The target was galectin from Panagrolaimus davidi.

Target sequence (residues cited without a prefix): MTHELNVDSTYIRLVRPNDRFSITLTANYQKNIAFRIRADNQMVFVGCKGGMFRKPGENVTVNFFVQSEFDTFKISVDYTEVETAANENPFFGELQPRQELVKIIKIEVHSVDNDN

Starting antibody Fv (heavy chain H: and light chain L:, each numbered sequentially): VH: QVQLVQSGAEVKKPGSSVKVSCKASGGTKTPRYTGWVRQAPGQGLEWVGSVFTLRSTTNYARKFQGRVTITADKSSNIAYMELTSLRFEDTAVYYCARQDSQKKKKRRISHFGIMDVWGQGTTVTVSS VL: QSALTQPPSASGSPGQSVTISCTGTYNEDQEGLQWSWYQQHAGKVPKLMIFEVSTRPSGVPDRFSGSKSGNTASLTVSGLQAEDEADYYCSSGDGFDYTVVFGGGTKLTVL

The predicted pose of the binder on its target:
Amino acid sequence: MTHELNVDSTYIRLVRPNDRFSITLTANYQKNIAFRIRADNQMVFVGCKGGMFRKPGENVTVNFFVQSEFDTFKISVDYTEVETAANENPFFGELQPRQELVKIIKIEVHSVDNDN
Amino acid sequence: QVQLVQSGAEVKKPGSSVKVSCKASGGTKTPRYTGWVRQAPGQGLEWVGSVFTLRSTTNYARKFQGRVTITADKSSNIAYMELTSLRFEDTAVYYCARQDSQKKKKRRISHFGIMDVWGQGTTVTVSS
Amino acid sequence: QSALTQPPSASGSPGQSVTISCTGTYNEDQEGLQWSWYQQHAGKVPKLMIFEVSTRPSGVPDRFSGSKSGNTASLTVSGLQAEDEADYYCSSGDGFDYTVVFGGGTKLTVL
Repeated sequence: MTHELNVDSTYIRLVRPNDRFSITLTANYQKNIAFRIRADNQMVFVGCKGGMFRKPGENVTVNFFVQSEFDTFKISVDYTEVETAANENPFFGELQPRQELVKIIKIEVHSVDNDN
Repeated sequence: QVQLVQSGAEVKKPGSSVKVSCKASGGTKTPRYTGWVRQAPGQGLEWVGSVFTLRSTTNYARKFQGRVTITADKSSNIAYMELTSLRFEDTAVYYCARQDSQKKKKRRISHFGIMDVWGQGTTVTVSS
Repeated sequence: QSALTQPPSASGSPGQSVTISCTGTYNEDQEGLQWSWYQQHAGKVPKLMIFEVSTRPSGVPDRFSGSKSGNTASLTVSGLQAEDEADYYCSSGDGFDYTVVFGGGTKLTVL
């Protein structure tokens, strides 16, 4: 179990008409971490739905594309520690991680007008 | 206002399939989301699945995964739910319902799960 | 698939208030959940009474109110009237998985 997955931002302002943004996840822990990324907006494409980090300092930049106008939505980055020998991301397997072992990072995304 | 009109009652044998239709009419726009909910005799409401018509994406309740296919035909404003490998416990009234987001608010989540317009229901009886 | 628990029945006399509870096992961020309540009279189609925890659609009397605390949503019917006798279903939508769950329903009897 780790608190050692960082995101570069938990609040994103997307100035209209921009429909793309990214977040960068960085592993800060020596144990292996599996993660998944979900959005509560049906019109959001997530370039990387999940993955695993196998050593500290590894990072990934996840690209997002929003196909329609929106006011706000959230991104959930769920992560958990996995065994060193694990070959599969448990978030995408038959046996889900135990919920009490999953940590969650919420990211708010806001669409705003350009005010000057 | 939008009205949902469903196909008529069906009697089916175990192991067969049923396909129920749901036509949206009375408005100028195709419903954004069409959900399917069933109700067995004397029982409660049970969500079967949905289609998000703009992207033609589907989501199914786990219990129906592999047996249900939900589709939408934008040109005719008709959505369909097909359930295969029918069992006696699939006997129910099957409703289609519109799930629509009508609100934009800062910091609000997409308005998912709202079923504000319902079809009249289609009785499916599975009997030998 | 119902993970929402409702009492099977509730009752009250005309003019009283009745609260129907709906308890889930889901423990994620509640801002992503769409809590709704539906009324169904015998032999009729369901009618949306409350969405987004506490919002009433146009045409629903203000004596119907919704709230939540933790995993539990509540529907309160004040000023109970005979026409309120019906089955009531809570529903929770998961905006991250795009799934919907209904509670088992509560039969409200007006005494």

All structures and outcomes below were computed predictions and were not verified by measurement.

## Round 1: H:R55H and H:R108F

The H:R55H/H:R108F variant was likely to bind less avidly than the starting design, which remained the reference. H:Arg55 had hydrogen-bonded to the Gln42 backbone and lain against Gln42, Met43 and Phe45, while H:Arg108 had only grazed Thr72. The variant could not be placed reliably, so its contacts were unknown.

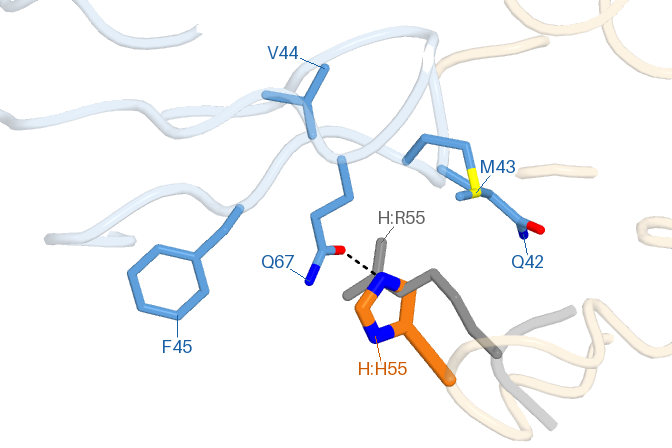
H:R55H beside target Gln42, Met43, Val44, Phe45 and Gln67, with the old side chain gray, the new one orange and target residues blue. Each close-up shows one of several predicted models, with close polar atoms joined by dashes; only those that persist from model to model count as bonds in the text.

## Round 2: L:G32D

With L:G32D swapped in, the Fv ended up a far stronger predicted binder and became the reference. Glycine had made no lasting contact, whereas aspartate formed salt bridges with Lys74 and Lys106, and L:Glu31 lost its bridge to Lys74. A carboxylate reaching both lysines probably complemented this positive patch better.

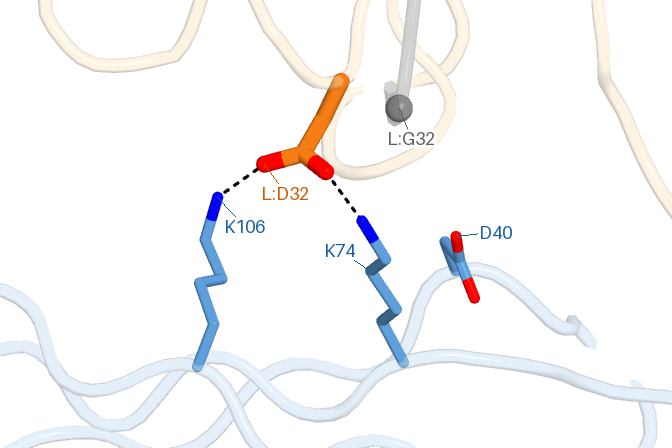
L:G32D with target Asp40, Lys74 and Lys106.

## Round 3: H:F52L and H:I109K

The H:F52L/H:I109K variant's predicted affinity was higher than that of the reference, and both swaps were carried forward. H:Leu52 rested against Gln42 and Met43 as phenylalanine had, while H:Lys109 lost isoleucine's faint contact with Asn41. H:Asn59 replaced H:Thr57 in hydrogen bonding to Gln42. Packing at H:52 apparently needed no aromatic ring, although neither swap could be credited alone.

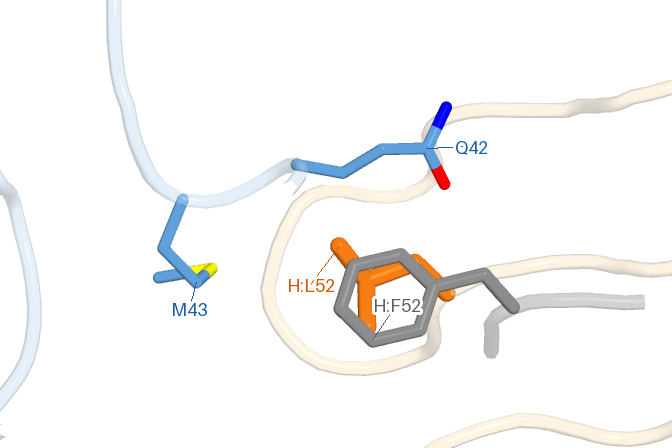
H:F52L with target Gln42 and Met43.

## Round 4: H:R32H and L:N27Y

H:R32H and L:N27Y were evaluated together, and the result was a looser predicted binder than the reference. Marginal contacts of H:Arg32 with Asn41 and L:Asn27 with Gln99 disappeared. The binder also shifted, separating H:Tyr33 from Gln42 and breaking the H:Asn59 hydrogen bond to it. These indirect losses may have mattered most.

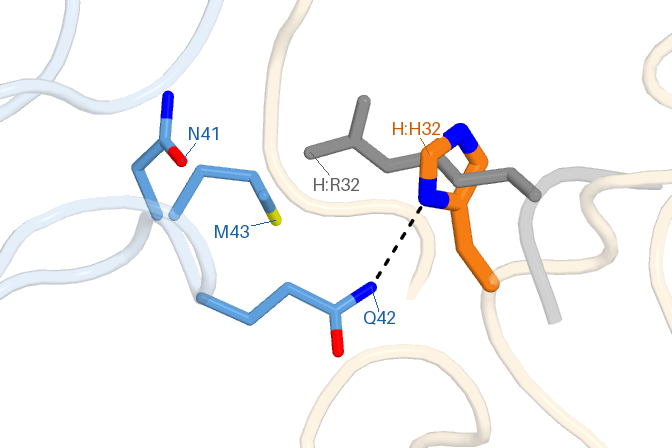
H:R32H with target Asn41, Gln42 and Met43.

## Round 5: H:L52Y and L:N27Y

If H:L52Y and L:N27Y were made, binding would probably be severely compromised relative to the reference. H:Tyr52 retained the packing against Gln42 and Met43, L:Tyr27 settled against the previously grazed Gln99, and L:Tyr98 gained a hydrogen bond to the Gln42 backbone. The contacts did not explain the decline.

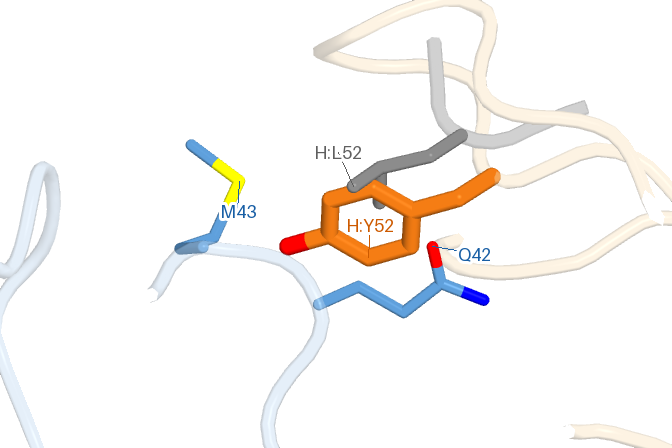
H:L52Y with target Gln42 and Met43.

## Round 6: H:R107P

Following H:R107P, predicted affinity was roughly maintained, and the reference was kept. Proline sat against Thr72, which arginine had scarcely reached. Neither the charge nor the closer packing appeared to matter much.

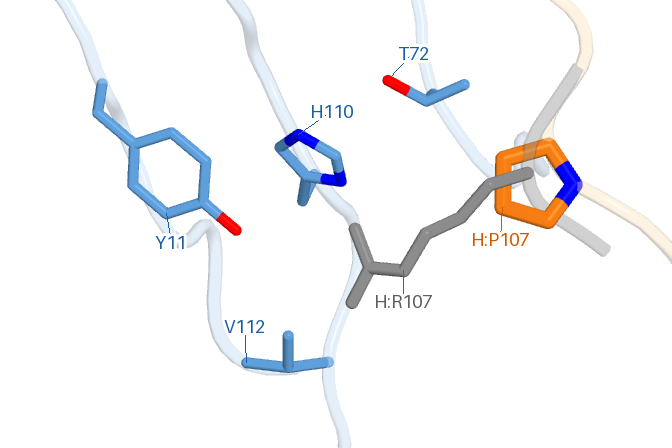
H:R107P with target Tyr11, Thr72, His110 and Val112.

## Round 7: L:Y98W

The L:Y98W variant was likely to bind far less avidly than the reference. Tyrosine had hydrogen-bonded to the backbone of Ala39 and Asn41 and lain against Asp40 and Gln42; tryptophan kept only the Gln42 packing. The binder moved, bringing H:Arg107 against Asp71 but breaking the H:Tyr33 and H:Asn59 hydrogen bonds to Gln42. The indole presumably could not replace a hydroxyl positioned to meet the target backbone.

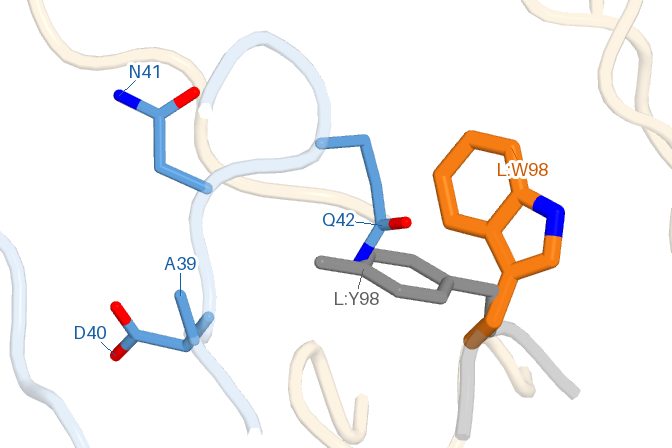
L:Y98W with target Ala39, Asp40, Asn41 and Gln42.

## Round 8: L:Y98R

Swapping in L:Y98R left a much weaker predicted binder than the reference. Arginine likewise retained only the Gln42 packing. In the altered pose, H:Arg108 and H:Ser110 hydrogen-bonded to the backbones of Asp71 and Asp40, respectively, and H:Lys109 met Thr72, but H:Leu52 left Met43 and H:Asn59 lost its bond to Gln42. The new contacts apparently could not compensate for tyrosine's anchoring.

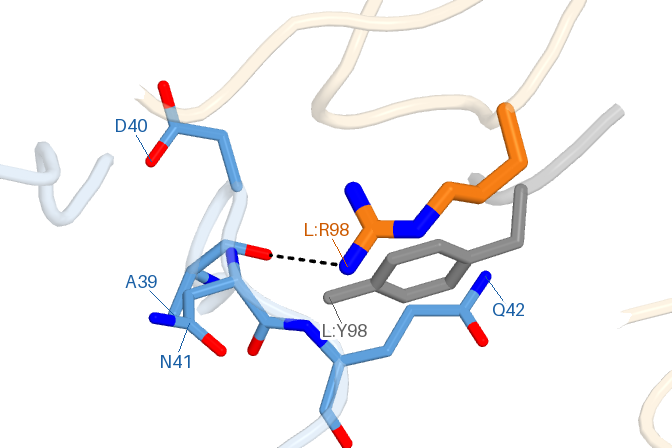
L:Y98R with target Ala39, Asp40, Asn41 and Gln42.

## Round 9: H:S110P and L:F96P

The H:S110P/L:F96P variant's computed affinity was far lower than that of the reference. H:Ser110 had hydrogen-bonded to Asp40, and L:Phe96 had covered Arg38 to Asp40, Lys74 to Ser76, and Lys106. No dependable binding geometry emerged for the variant. Losing the hydroxyl, losing the aromatic ring or constraining either loop with proline could each have contributed.

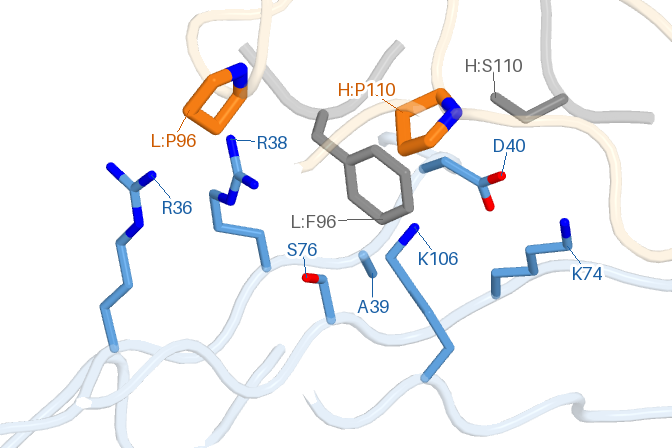
L:F96P and H:S110P, with the variant overlaid on the earlier design's pose, near target Arg36, Arg38, Ala39, Asp40, Lys74, Ser76 and Lys106.

## Round 10: H:Y33E

When H:Y33E was evaluated, the modelled result was a looser binder than the reference. Glutamate still hydrogen-bonded to Gln42 but lacked tyrosine's packing against it, suggesting that the ring contributed something a hydrogen bond alone could not supply.

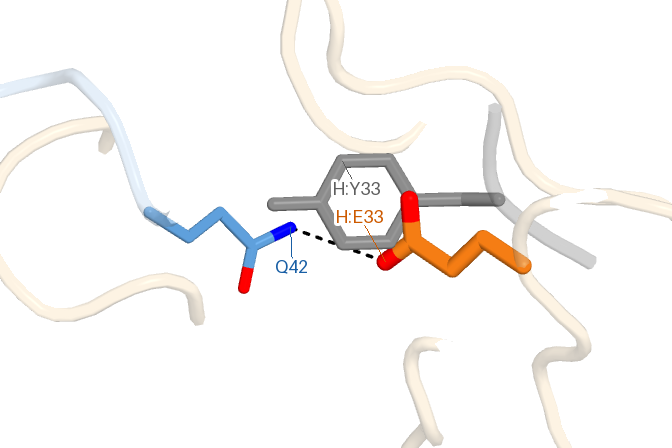
H:Y33E with target Gln42.

## Round 11: H:K105R

If H:K105R were made, binding would probably be almost untouched, so the reference stood. Lysine had only brushed Asp71, and the similarly charged arginine found no persistent partner, consistent with a peripheral position.

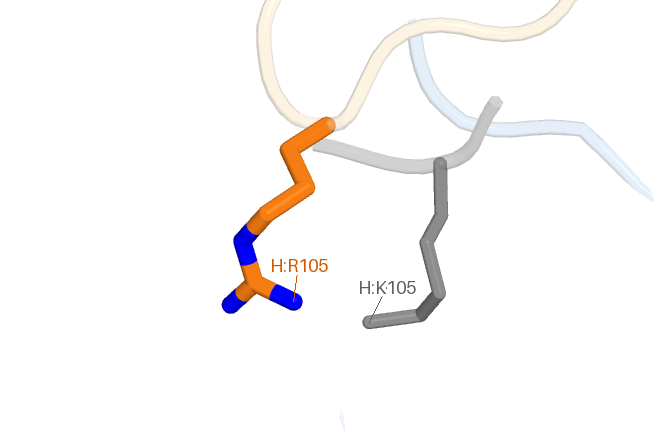
H:K105R, with the old binder overlaid on the new pose and no target residue near enough to draw.

## Round 12: H:K104R

Computed affinity after H:K104R stayed near that of the reference, and the swap was not kept. Here too, lysine's fleeting contact with Asp71 vanished, apparently at little cost.

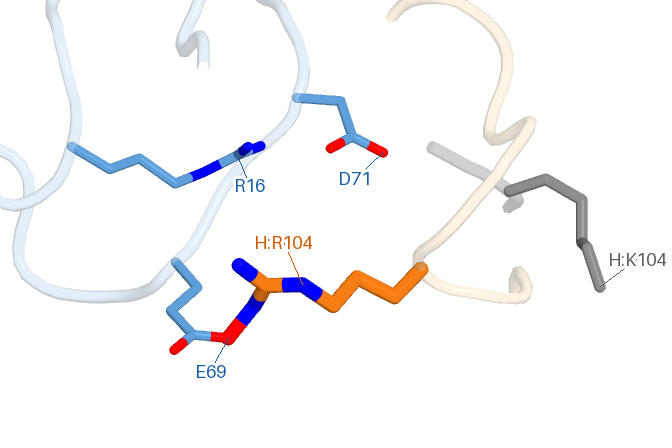
H:K104R, with the old binder overlaid on the new pose, near target Arg16, Glu69 and Asp71.

## Round 13: L:F96W

The L:F96W variant was expected to bind less avidly than the reference. Tryptophan covered the same target residues as phenylalanine, and H:Arg55 gained packing against Gln67. The contacts left the loss unexplained, although the larger ring may have fitted this surface less comfortably.

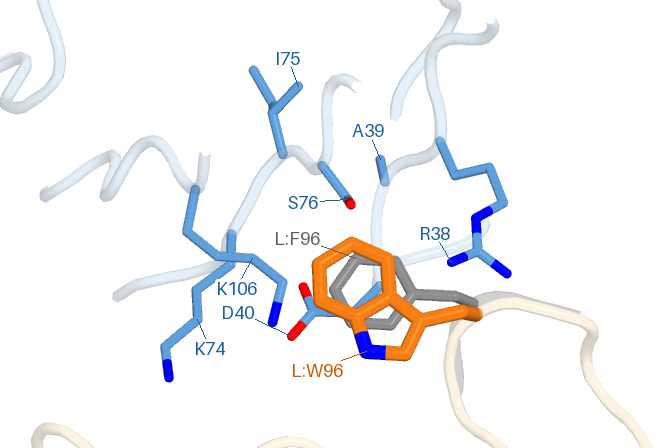
L:F96W with target Arg38, Ala39, Asp40, Lys74, Ile75, Ser76 and Lys106.

## Round 14: H:L54A and L:Y98L

With H:L54A and L:Y98L swapped in, the Fv ended up a far weaker predicted binder than the reference. H:Ala54 lost leucine's contact with Met43, and L:Leu98 kept only the Gln42 packing, without tyrosine's bonds to the target backbone. As the binder shifted, Gln42 gained a hydrogen bond with the L:Gly95 backbone but lost its contacts with H:Tyr33 and H:Asn59. This resembled the other L:Tyr98 replacements, leaving the cost of H:L54A uncertain.

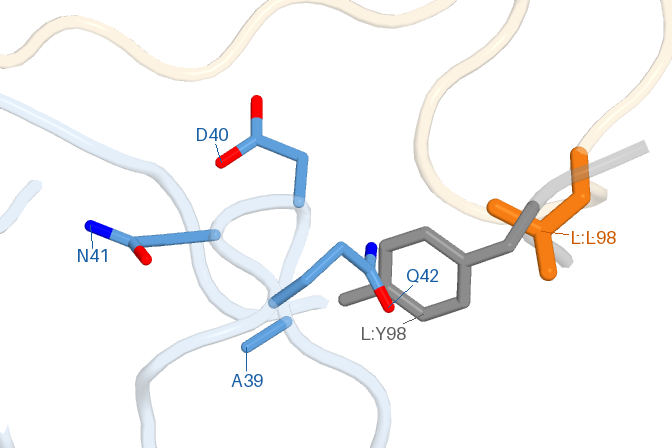
L:Y98L with target Ala39, Asp40, Asn41 and Gln42.

## Round 15: H:K106H and L:Q30S

The H:K106H/L:Q30S variant's modelled affinity seemed about equal to that of the reference, which was retained. H:His106 lost lysine's glancing contact with Asp71, and neither glutamine nor serine at L:30 steadily engaged the target, suggesting that both positions contributed little.

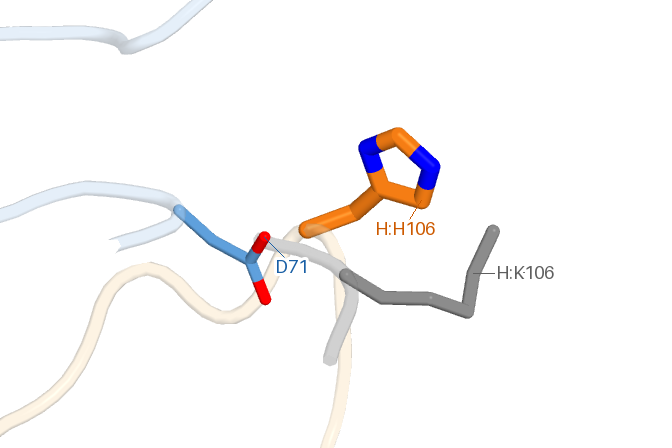
H:K106H with target Asp71.

## Round 16: H:R108N and L:Y98N

Evaluation of H:R108N with L:Y98N gave a far looser predicted binder than the reference. Whereas H:Arg108 had grazed Thr72, H:Asn108 hydrogen-bonded to the Glu69 backbone and lay against Phe70. L:Asn98 hydrogen-bonded to Gln42 instead of the Ala39 and Asn41 backbone. The binder moved: Gln42 exchanged its H:Tyr33 and H:Asn59 bonds for bonding to the L:Gly95 backbone, and H:Leu52 left Met43. Loss of the tyrosine was again a plausible cause, though not isolated here.

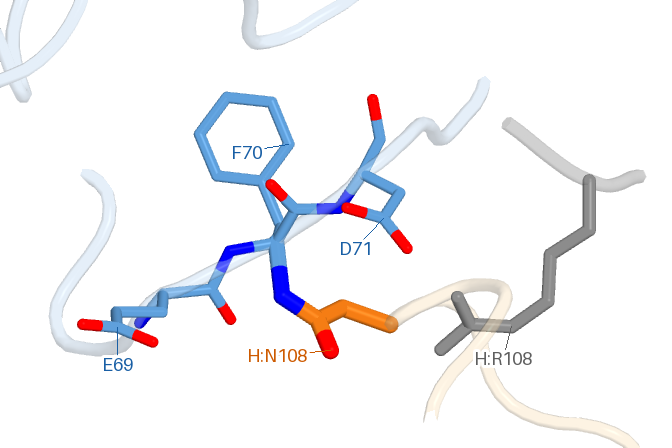
H:R108N, with the old binder overlaid on the new pose, near target Glu69, Phe70 and Asp71.

## Round 17: H:R32Y

If H:R32Y were made, binding would probably be compromised relative to the reference. Arginine had lightly touched Asn41, tyrosine touched Gln42 just as lightly, and H:Arg108 gained packing against Asp71. These small changes offered no clear explanation.

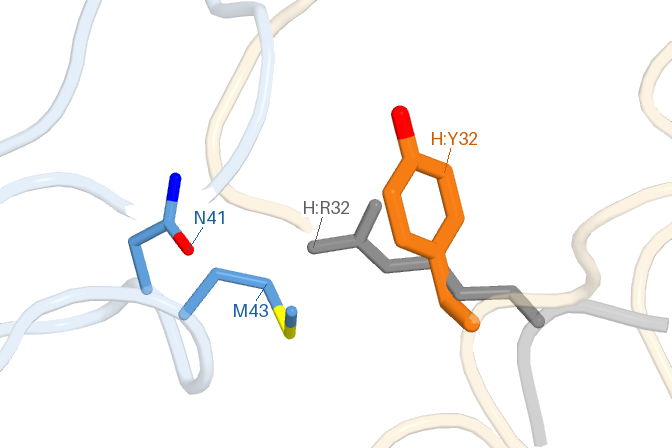
H:R32Y with target Asn41 and Met43.

## Final design and target preferences

The best design carried L:G32D, H:F52L and H:I109K. It was predicted to bind far better than the starting Fv, through a confidently modelled interface.

Final sequence: VH: QVQLVQSGAEVKKPGSSVKVSCKASGGTKTPRYTGWVRQAPGQGLEWVGSVLTLRSTTNYARKFQGRVTITADKSSNIAYMELTSLRFEDTAVYYCARQDSQKKKKRRKSHFGIMDVWGQGTTVTVSS VL: QSALTQPPSASGSPGQSVTISCTGTYNEDQEDLQWSWYQQHAGKVPKLMIFEVSTRPSGVPDRFSGSKSGNTASLTVSGLQAEDEADYYCSSGDGFDYTVVFGGGTKLTVL

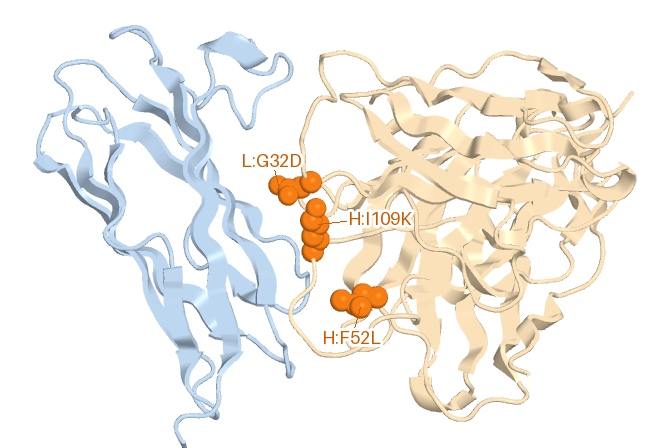
The final complex, with the target pale blue, the binder pale orange and side chains differing from the start as orange spheres.

In the light chain, the predictions favored aspartate at L:32 to pair with Lys74 and Lys106, the only swap beneficial on its own. They also favored phenylalanine at L:96, spanning the strands bearing Arg38 and Lys74, and tyrosine at L:98, hydrogen-bonding to the Ala39 and Asn41 backbone. L:Asp97, which was never varied, formed a salt bridge with Arg38.

In the heavy chain, they favored hydrophobic packing combined with hydrogen bonding around Gln42 and Met43. H:Tyr33 and H:Arg55 supplied both, H:Leu52 and H:Leu54 supplied packing, and H:Asn59 bonded to Gln42. H:Arg55 also bonded to Gln67, and H:Ser110 to Asp40. Of these positions, only H:33 was tested alone.

The predictions disfavored every variant lacking L:Tyr98, each of which shifted the binder, as well as tryptophan at L:96, glutamate at H:33 and tyrosine at H:32. Paired prolines at H:110 and L:96 and the combinations containing L:N27Y or H:R55H also fared poorly. The swaps tried from H:104 to H:107 were tolerated but offered no predicted gain.